A phenylalanine on a helix of the acyl carrier protein from Hyphomicrobiales sat at the center of this site, with an arginine, a second phenylalanine and several acidic residues nearby. The binder was a nanobody. All structures and outcomes here were computed by a prediction model, not measured, and real binding may differ.

Target sequence: MNVREAVEDAMRQVFPSFTGPVPNELSAADVPGWDSFAHVRLMFEIESRLGCEIDVTQTYEFQDVGELMTHLAGLKHG

Starting nanobody: EVQLVESGGGLVQPGGSLRLSCAASGGTSTTTLMGWFRQAPGKEREFVAAIRLSSGRKAYADSVKGRFTISADNSKNTAYLQMNSLKPEDTAVYYCAKVDENNEVDWGQGTLVTVSS

Structure prediction before any mutation:
Amino acid sequence: MNVREAVEDAMRQVFPSFTGPVPNELSAADVPGWDSFAHVRLMFEIESRLGCEIDVTQTYEFQDVGELMTHLAGLKHG
Amino acid sequence: EVQLVESGGGLVQPGGSLRLSCAASGGTSTTTLMGWFRQAPGKEREFVAAIRLSSGRKAYADSVKGRFTISADNSKNTAYLQMNSLKPEDTAVYYCAKVDENNEVDWGQGTLVTVSS
Repeated sequence: MNVREAVEDAMRQVFPSFTGPVPNELSAADVPGWDSFAHVRLMFEIESRLGCEIDVTQTYEFQDVGELMTHLAGLKHG
Repeated sequence: EVQLVESGGGLVQPGGSLRLSCAASGGTSTTTLMGWFRQAPGKEREFVAAIRLSSGRKAYADSVKGRFTISADNSKNTAYLQMNSLKPEDTAVYYCAKVDENNEVDWGQGTLVTVSS
């Protein structure tokens, strides 16, 4: 499963009412219910799908999904 | 109806320790993840620690790594937060949260931790 698919699948699970697209510039402010606990839940769902461990605290500083996916791509190939 | 009850808060001196408990009761759905958050006066609620119950996977905020330990007892539907080497900046209301297999989230009412000389 590639990074974009993993992120999109995890977002649909954590945010079931969010049905829109997931462009690179999408941020937490654009998604209702994306609070700090939802963020932890999202990271755990993504890492389960990718089979890698995500440093959750590091991901709080990303401004959008694009930065997140770039970080995740480095983990998967690194 | 699901209820989360935090306990173990109180007043402690810098360098001291506290153990917080969060017991979940009621409901029929399996808890998949539990977490601790805190809110100091005038600040936003911030992440402290979380544990995925199926795997034991743990995550911590950088400010508490090495000092706090999250654990869980699945047989009691309880998460714990062992807080060591406490500092005045750890003073906050500590909230427990959980999510179940249906992605439903519950929050506790909070327990006050005060770290002061």

Residues are numbered sequentially along each chain, not by an antibody scheme. At the start, target Phe37 was surrounded by the binder's Leu33 in CDR1, Ala97 and Val105 in CDR3, and framework residues Phe37 and Trp107. Target Phe44 lay against binder Leu33 and the CDR2 residues Arg52, Arg57 and Ala59. Each step made swaps in the current lead, the best nanobody so far.

The first step combined L33A, A59L and N103R, and predicted affinity fell. Binder Leu33 had touched both target phenylalanines, whereas alanine only grazed target Phe37. Leu59 kept alanine's partners, and Arg103 in CDR3 kept a hydrogen bond to the backbone of target Gln13, but binder Arg57 lost its bond to the backbone of target Ile54. Either loss could have contributed.

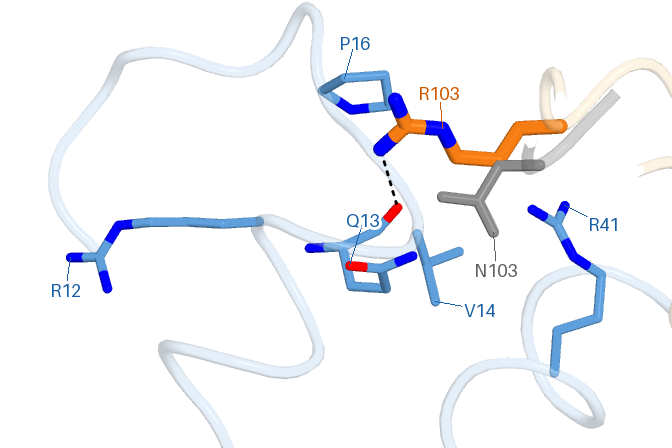
N103R near target Gln13, Val14 and Pro16, with the old side chain gray, the new one orange and target residues blue. The close-ups each come from a single predicted structure, whose polar contacts are dashed; only those that persist from model to model count as bonds in the text.

A50T, R57K and N103I together brought a large predicted loss. Binder Arg57 had formed salt bridges with target Glu47 and Glu53, while Ala50, also in CDR2, had lightly touched target Val40 and Phe44. The variant could not be placed reliably, so its contacts offered no explanation.

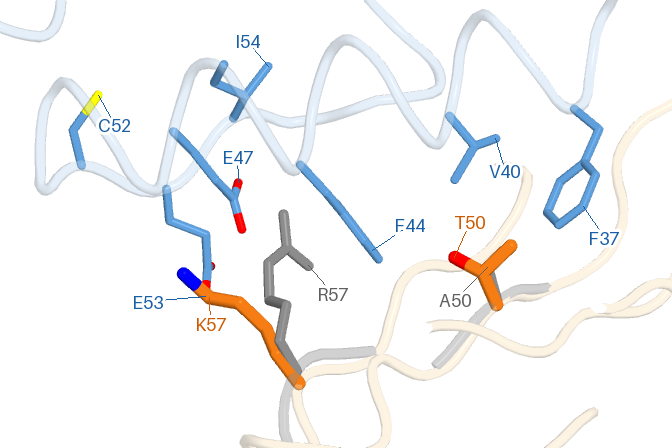
R57K and A50T laid onto the earlier design's pose, near target Val40, Phe44, Glu47 and Glu53.

The trio L33D, A50K and A97V was predicted to destabilize the complex severely. Again no dependable pose emerged. Two of the swaps put charges where the binder had faced nonpolar side chains, and burying an unpaired charge is costly, which may have been part of the problem.

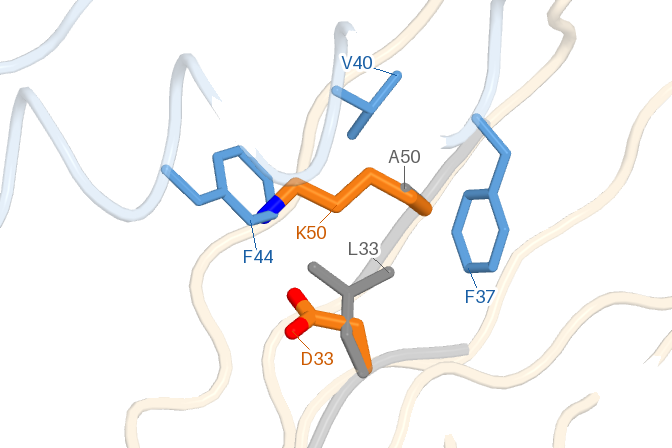
A50K and L33D laid onto the earlier design's pose, beside target Phe37, Val40 and Phe44.

With A50G, R52S and N103S, predicted affinity was lower. Binder Ser52 still met target Phe44, and Ser103 added a hydrogen bond to target Arg41. However, Gly50 no longer reached target Val40, and binder Trp107 came away from target Phe37. Shrinking three side chains may have cost more than the new bond returned.

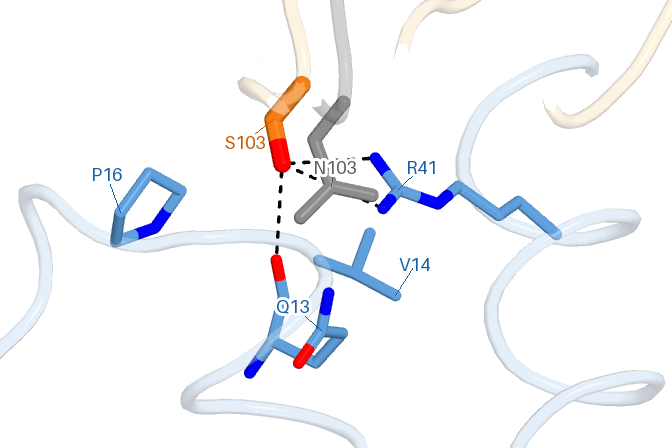
N103S beside target Gln13 and Arg41.

R52K, A97I and K98I were predicted to weaken binding. Binder Arg52 had rested on target Phe44, and Ala97 on target Phe37, which Lys98 in CDR3 only brushed. The new arrangement was too uncertain to show which swap mattered.

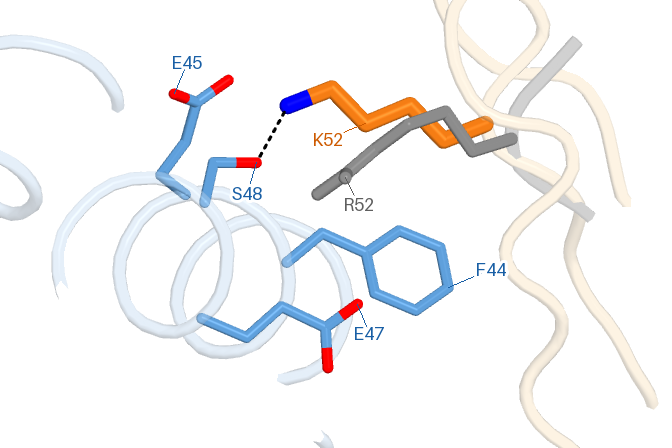
R52K near target Phe44, Glu45 and Ser48.

L33I came next, and predicted affinity rose. Isoleucine kept both target phenylalanines and also reached target Arg41, although binder Asn103 lost its packing against target Gln13. Isoleucine is the same size as leucine but branches closer to the backbone, so the gain probably reflected a better fit to the helix. This variant became the current lead.

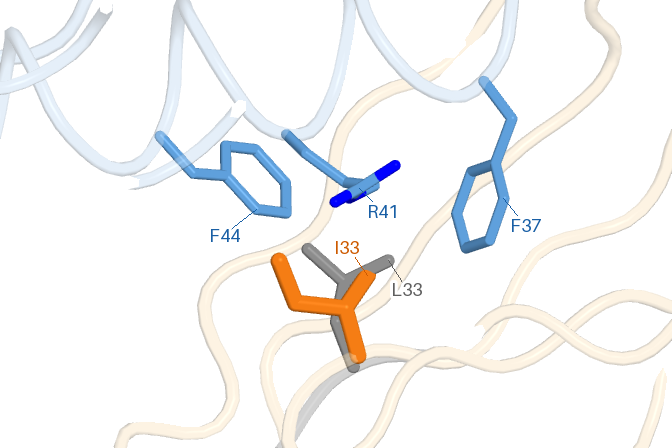
L33I among target Phe37, Arg41 and Phe44.

A97M alone produced a large predicted loss. The alanine's methyl group had sat directly against target Phe37, and with methionine the model found no trustworthy placement. The likely reading is that a small residue here left room for the target's ring.

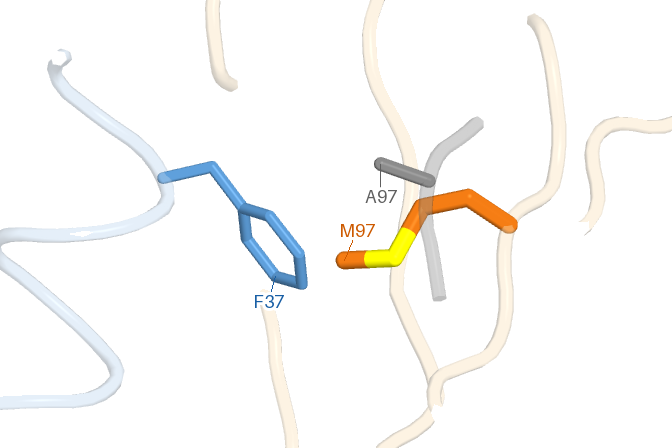
A97M beside target Phe37.

Predicted affinity fell sharply with R52H, R57N and A59Y. All three CDR2 positions had touched target Phe44 in the current lead, with Arg52 bridging to target Glu45 and Arg57 to target Glu47. Removing two positive charges beside an acidic patch while adding bulk plausibly hurt, but no reliable structure confirmed this.

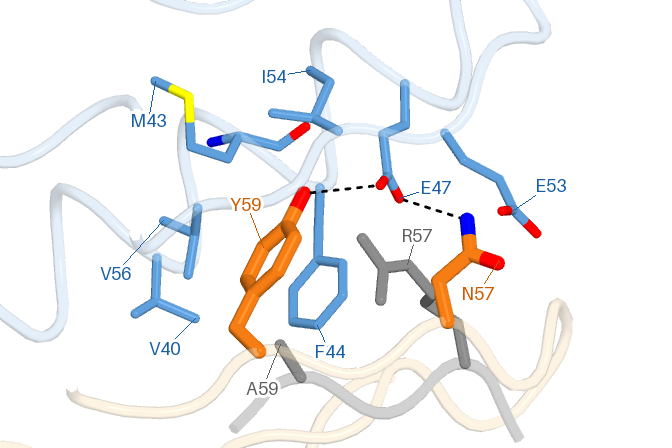
A59Y and R57N near target Phe44, Glu47 and Val56.

V105D was predicted to destabilize the complex. Aspartate still touched target Phe37, as valine had, but brought a negative charge close to target Asp35. With no salt bridge to compensate, that repulsion was a likely cause.

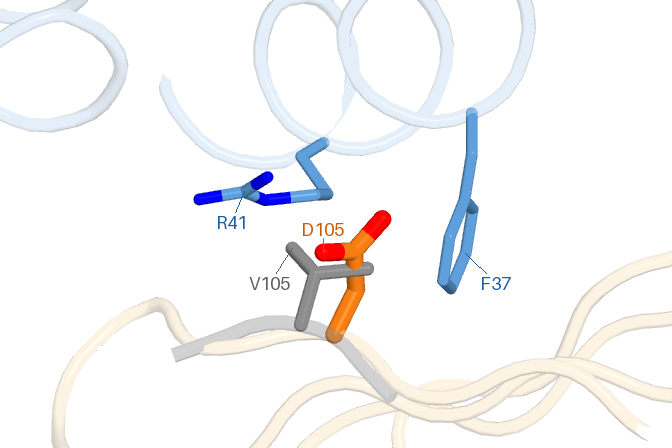
V105D beside target Phe37 and Arg41.

After A59P, K98R and V99I, predicted affinity was much lower. Binder Pro59 still met target Phe44 and Val56, Arg98 still skimmed target Phe37, and Ile99 in CDR3 stayed against target Phe37 and Arg41. The contacts did not explain the loss, although proline can disturb a strand because it lacks a backbone NH.

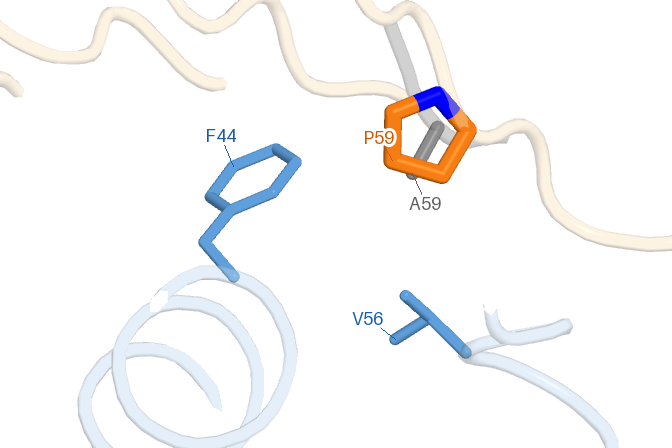
A59P beside target Phe44 and Val56.

V99N left predicted affinity about where it was. Asparagine stayed against target Arg41 but let go of target Phe37. Meanwhile target Thr57 lost contact with binder Tyr60 and Asp62 and gained it with binder Phe47. Position 99 seemed to tolerate a polar residue, but the swap was not kept.

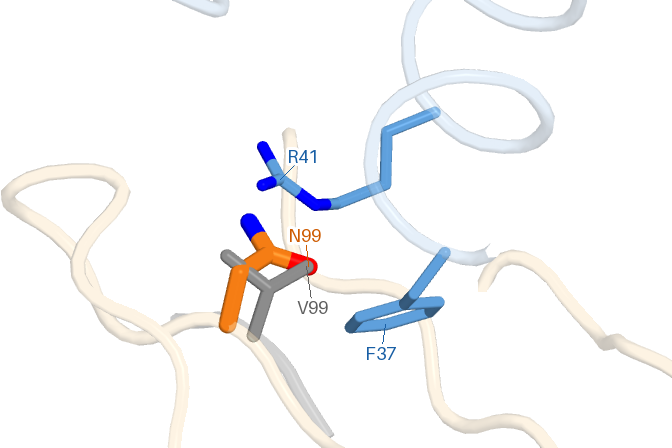
V99N beside target Phe37 and Arg41.

K58R made no appreciable predicted difference and was also set aside. Although it lay between two interface residues of CDR2, position 58 had no lasting contact with the target as either lysine or arginine.

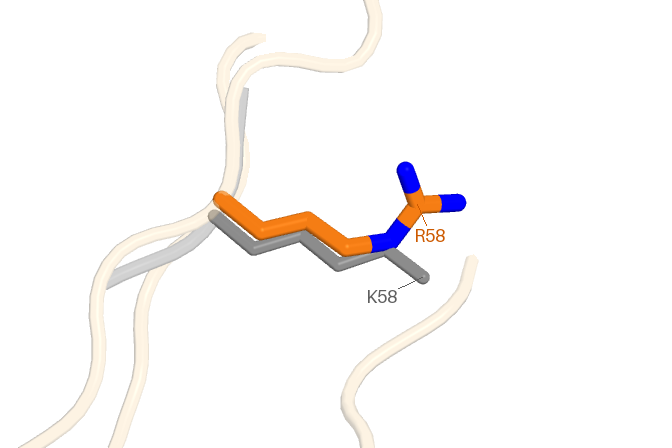
K58R, with no target residue close enough to be drawn.

M34W, V99N and V105D together were predicted to strengthen binding. Binder Asp105 remained near target Asp35 but now formed a salt bridge with target Arg41, and Asn99 touched both target Phe37 and Arg41. Trp34 in CDR1 grazed target Phe37, where methionine had made no steady contact. Elsewhere, binder Lys65 lost its bridge to target Asp55.

Alone, V105D had been a predicted loss and V99N neutral, so context mattered. Trp34 or Asn99 may have helped the aspartate reach the arginine, although M34W was never tried separately. All three swaps entered the current lead.

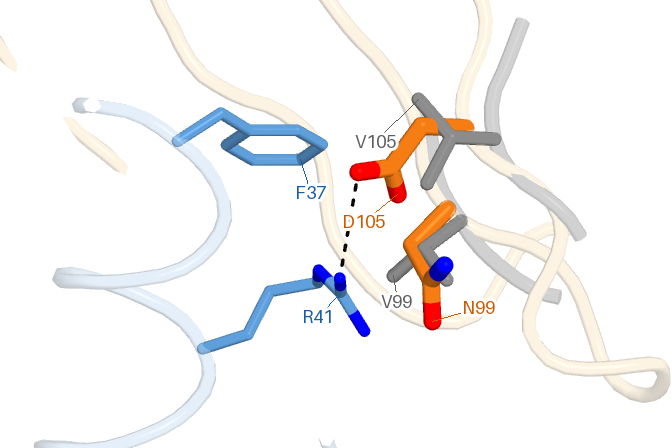
V105D and V99N beside target Phe37 and Arg41.

A predicted loss followed R52S, N103L and D105Q. Ser52 gave up the salt bridge to target Glu45, and Gln105 traded the one to target Arg41 for a hydrogen bond with target Asp35. Leu103 offered only packing where asparagine had hydrogen-bonded to target Arg41 and the backbone of target Gln13 and Val14. The new contacts apparently did not repay the polar ones lost.

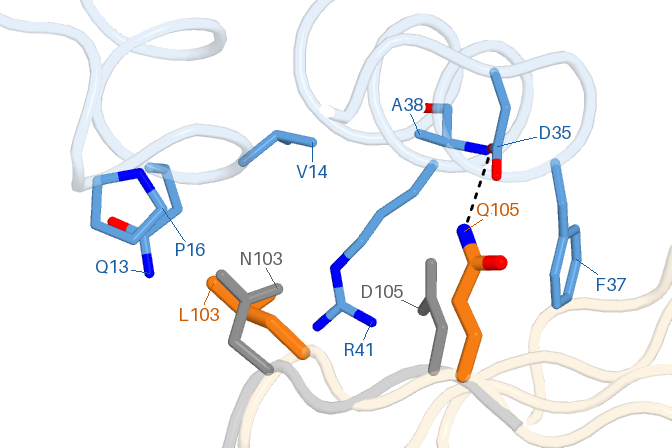
N103L and D105Q near target Val14, Pro16, Asp35 and Arg41.

With N102Y, predicted affinity was essentially unchanged. Neither side chain at this CDR3 position engaged the target consistently, so the added ring seemingly had nothing to work with. The current lead stayed as it was.

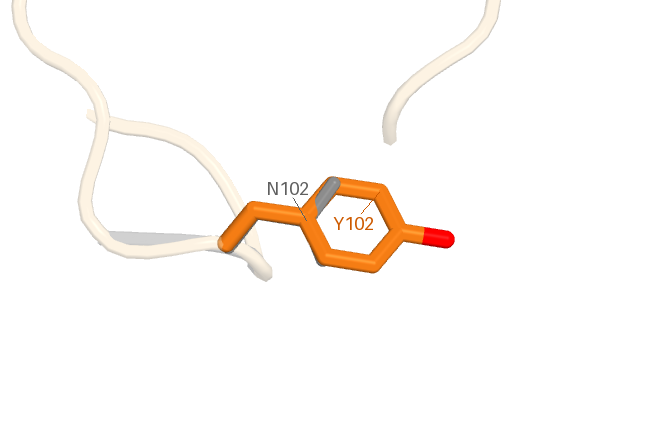
N102Y, with no target residue near enough to be drawn.

R57K, A59L and N103Y were predicted to weaken binding greatly. Lys57 kept the salt bridge to target Glu47 but lost target Glu53 and the backbone bond to target Ile54. Arginine's broad guanidinium group can serve several partners more readily than lysine's amine. Leu59 kept the same neighbors, but Tyr103 lost asparagine's hydrogen bonds, so the blame could not be placed on position 57 alone.

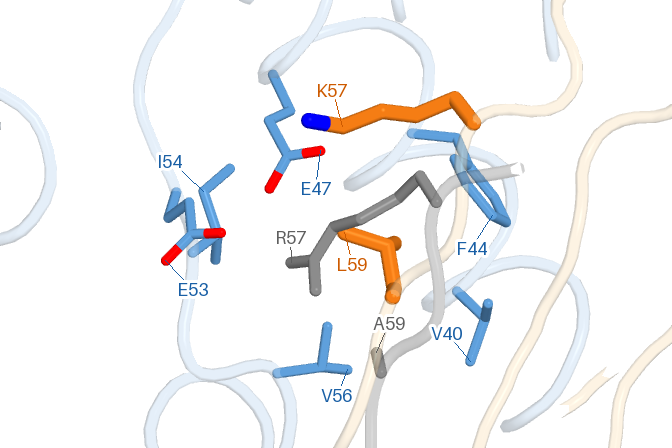
R57K and A59L near target Phe44, Glu47, Glu53 and Ile54.

S29A, T31I and I33V, all in CDR1, gave a predicted gain. Positions 29 and 31 had no stable target contact before or after, and Val33 kept target Phe37, Arg41 and Phe44. Binder Arg52 gained a hydrogen bond to target Ser48, perhaps through a small shift in seating, but the contacts did not reveal which swap helped. All three were carried into the current lead.

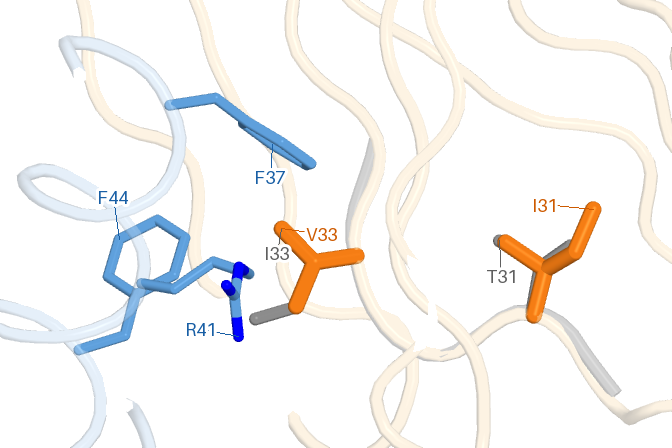
I33V and T31I, with target Phe37, Arg41 and Phe44.

Predicted affinity held roughly steady with N99H. Histidine kept asparagine's partners and added a hydrogen bond to target Arg41, while binder Asn103 lost its own bond to that arginine and binder Arg52 lost the one to target Ser48. These changes may have canceled out, and the swap was not retained.

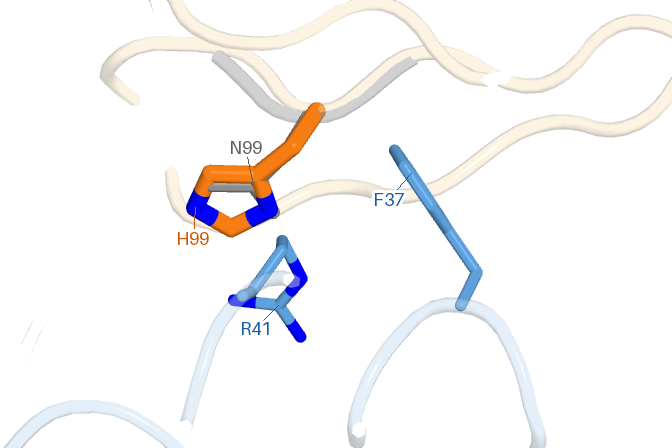
N99H beside target Phe37 and Arg41.

R57M, K98R and N103S lowered predicted affinity steeply. Met57 still lay against target Phe44 and Glu47 but could form neither arginine's salt bridge nor its bond to the target backbone. Ser103 lacked asparagine's bond to target Arg41, and Arg98 remained marginal. Binder Lys65 and Asn99 gained polar contacts, apparently too little to compensate. The result fitted a need for arginine at 57, though no step changed that position alone.

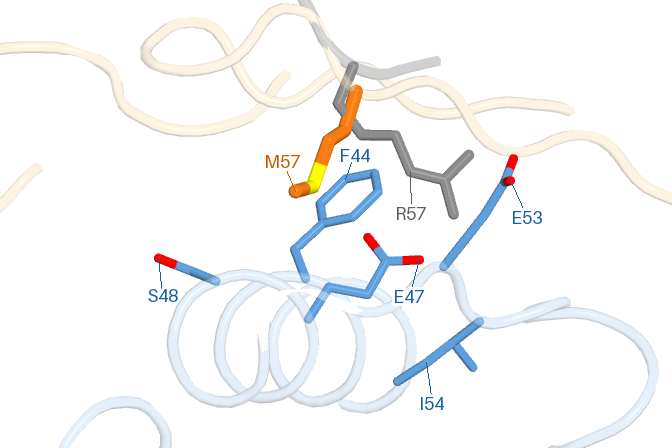
R57M near target Phe44, Glu47, Glu53 and Ile54.

The best design overall therefore carried S29A, T31I, L33V, M34W, V99N and V105D. Its predicted affinity was far higher than that of the starting nanobody, and its interface was modeled with confidence.

Final nanobody: EVQLVESGGGLVQPGGSLRLSCAASGGTATITVWGWFRQAPGKEREFVAAIRLSSGRKAYADSVKGRFTISADNSKNTAYLQMNSLKPEDTAVYYCAKNDENNEDDWGQGTLVTVSS

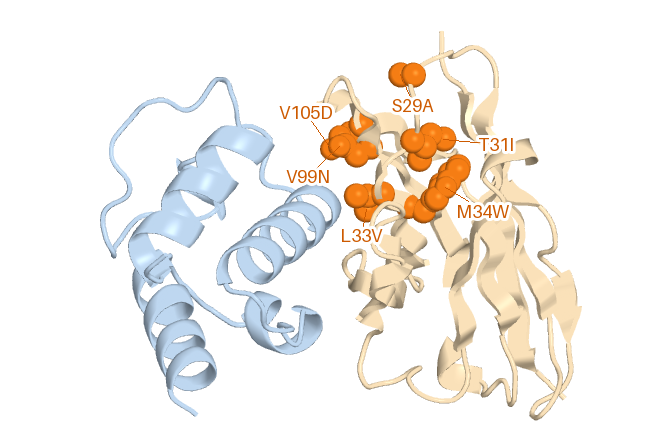
The whole final complex, with the target pale blue, the binder pale orange and the side chains that differ from the start as orange spheres.

Taken together, the predictions favored a close nonpolar fit around the target's two phenylalanines. In the binder, that meant isoleucine or valine at 33, alanine at 97, and the framework aromatics Phe37, Phe47 and Trp107 covering the helix face. Alanines at 50 and 59 also appeared to suit target Phe44, though they were changed only in combinations.

Around this core, the predictions favored polar side chains with partners: binder Arg52 and Arg57 facing target Glu45 and Glu47, and binder Asn103 reaching the backbone of target Gln13, again judging from combined swaps. Binder Asp105 was favored only alongside Trp34 and Asn99, where it paired with target Arg41. Binder positions 58, 99 and 102 tolerated the single swaps tried. The changes to avoid were bulk at 97, an unpaired acid near target Asp35 and, less certainly, charges in the nonpolar core or replacement of either interface arginine in CDR2.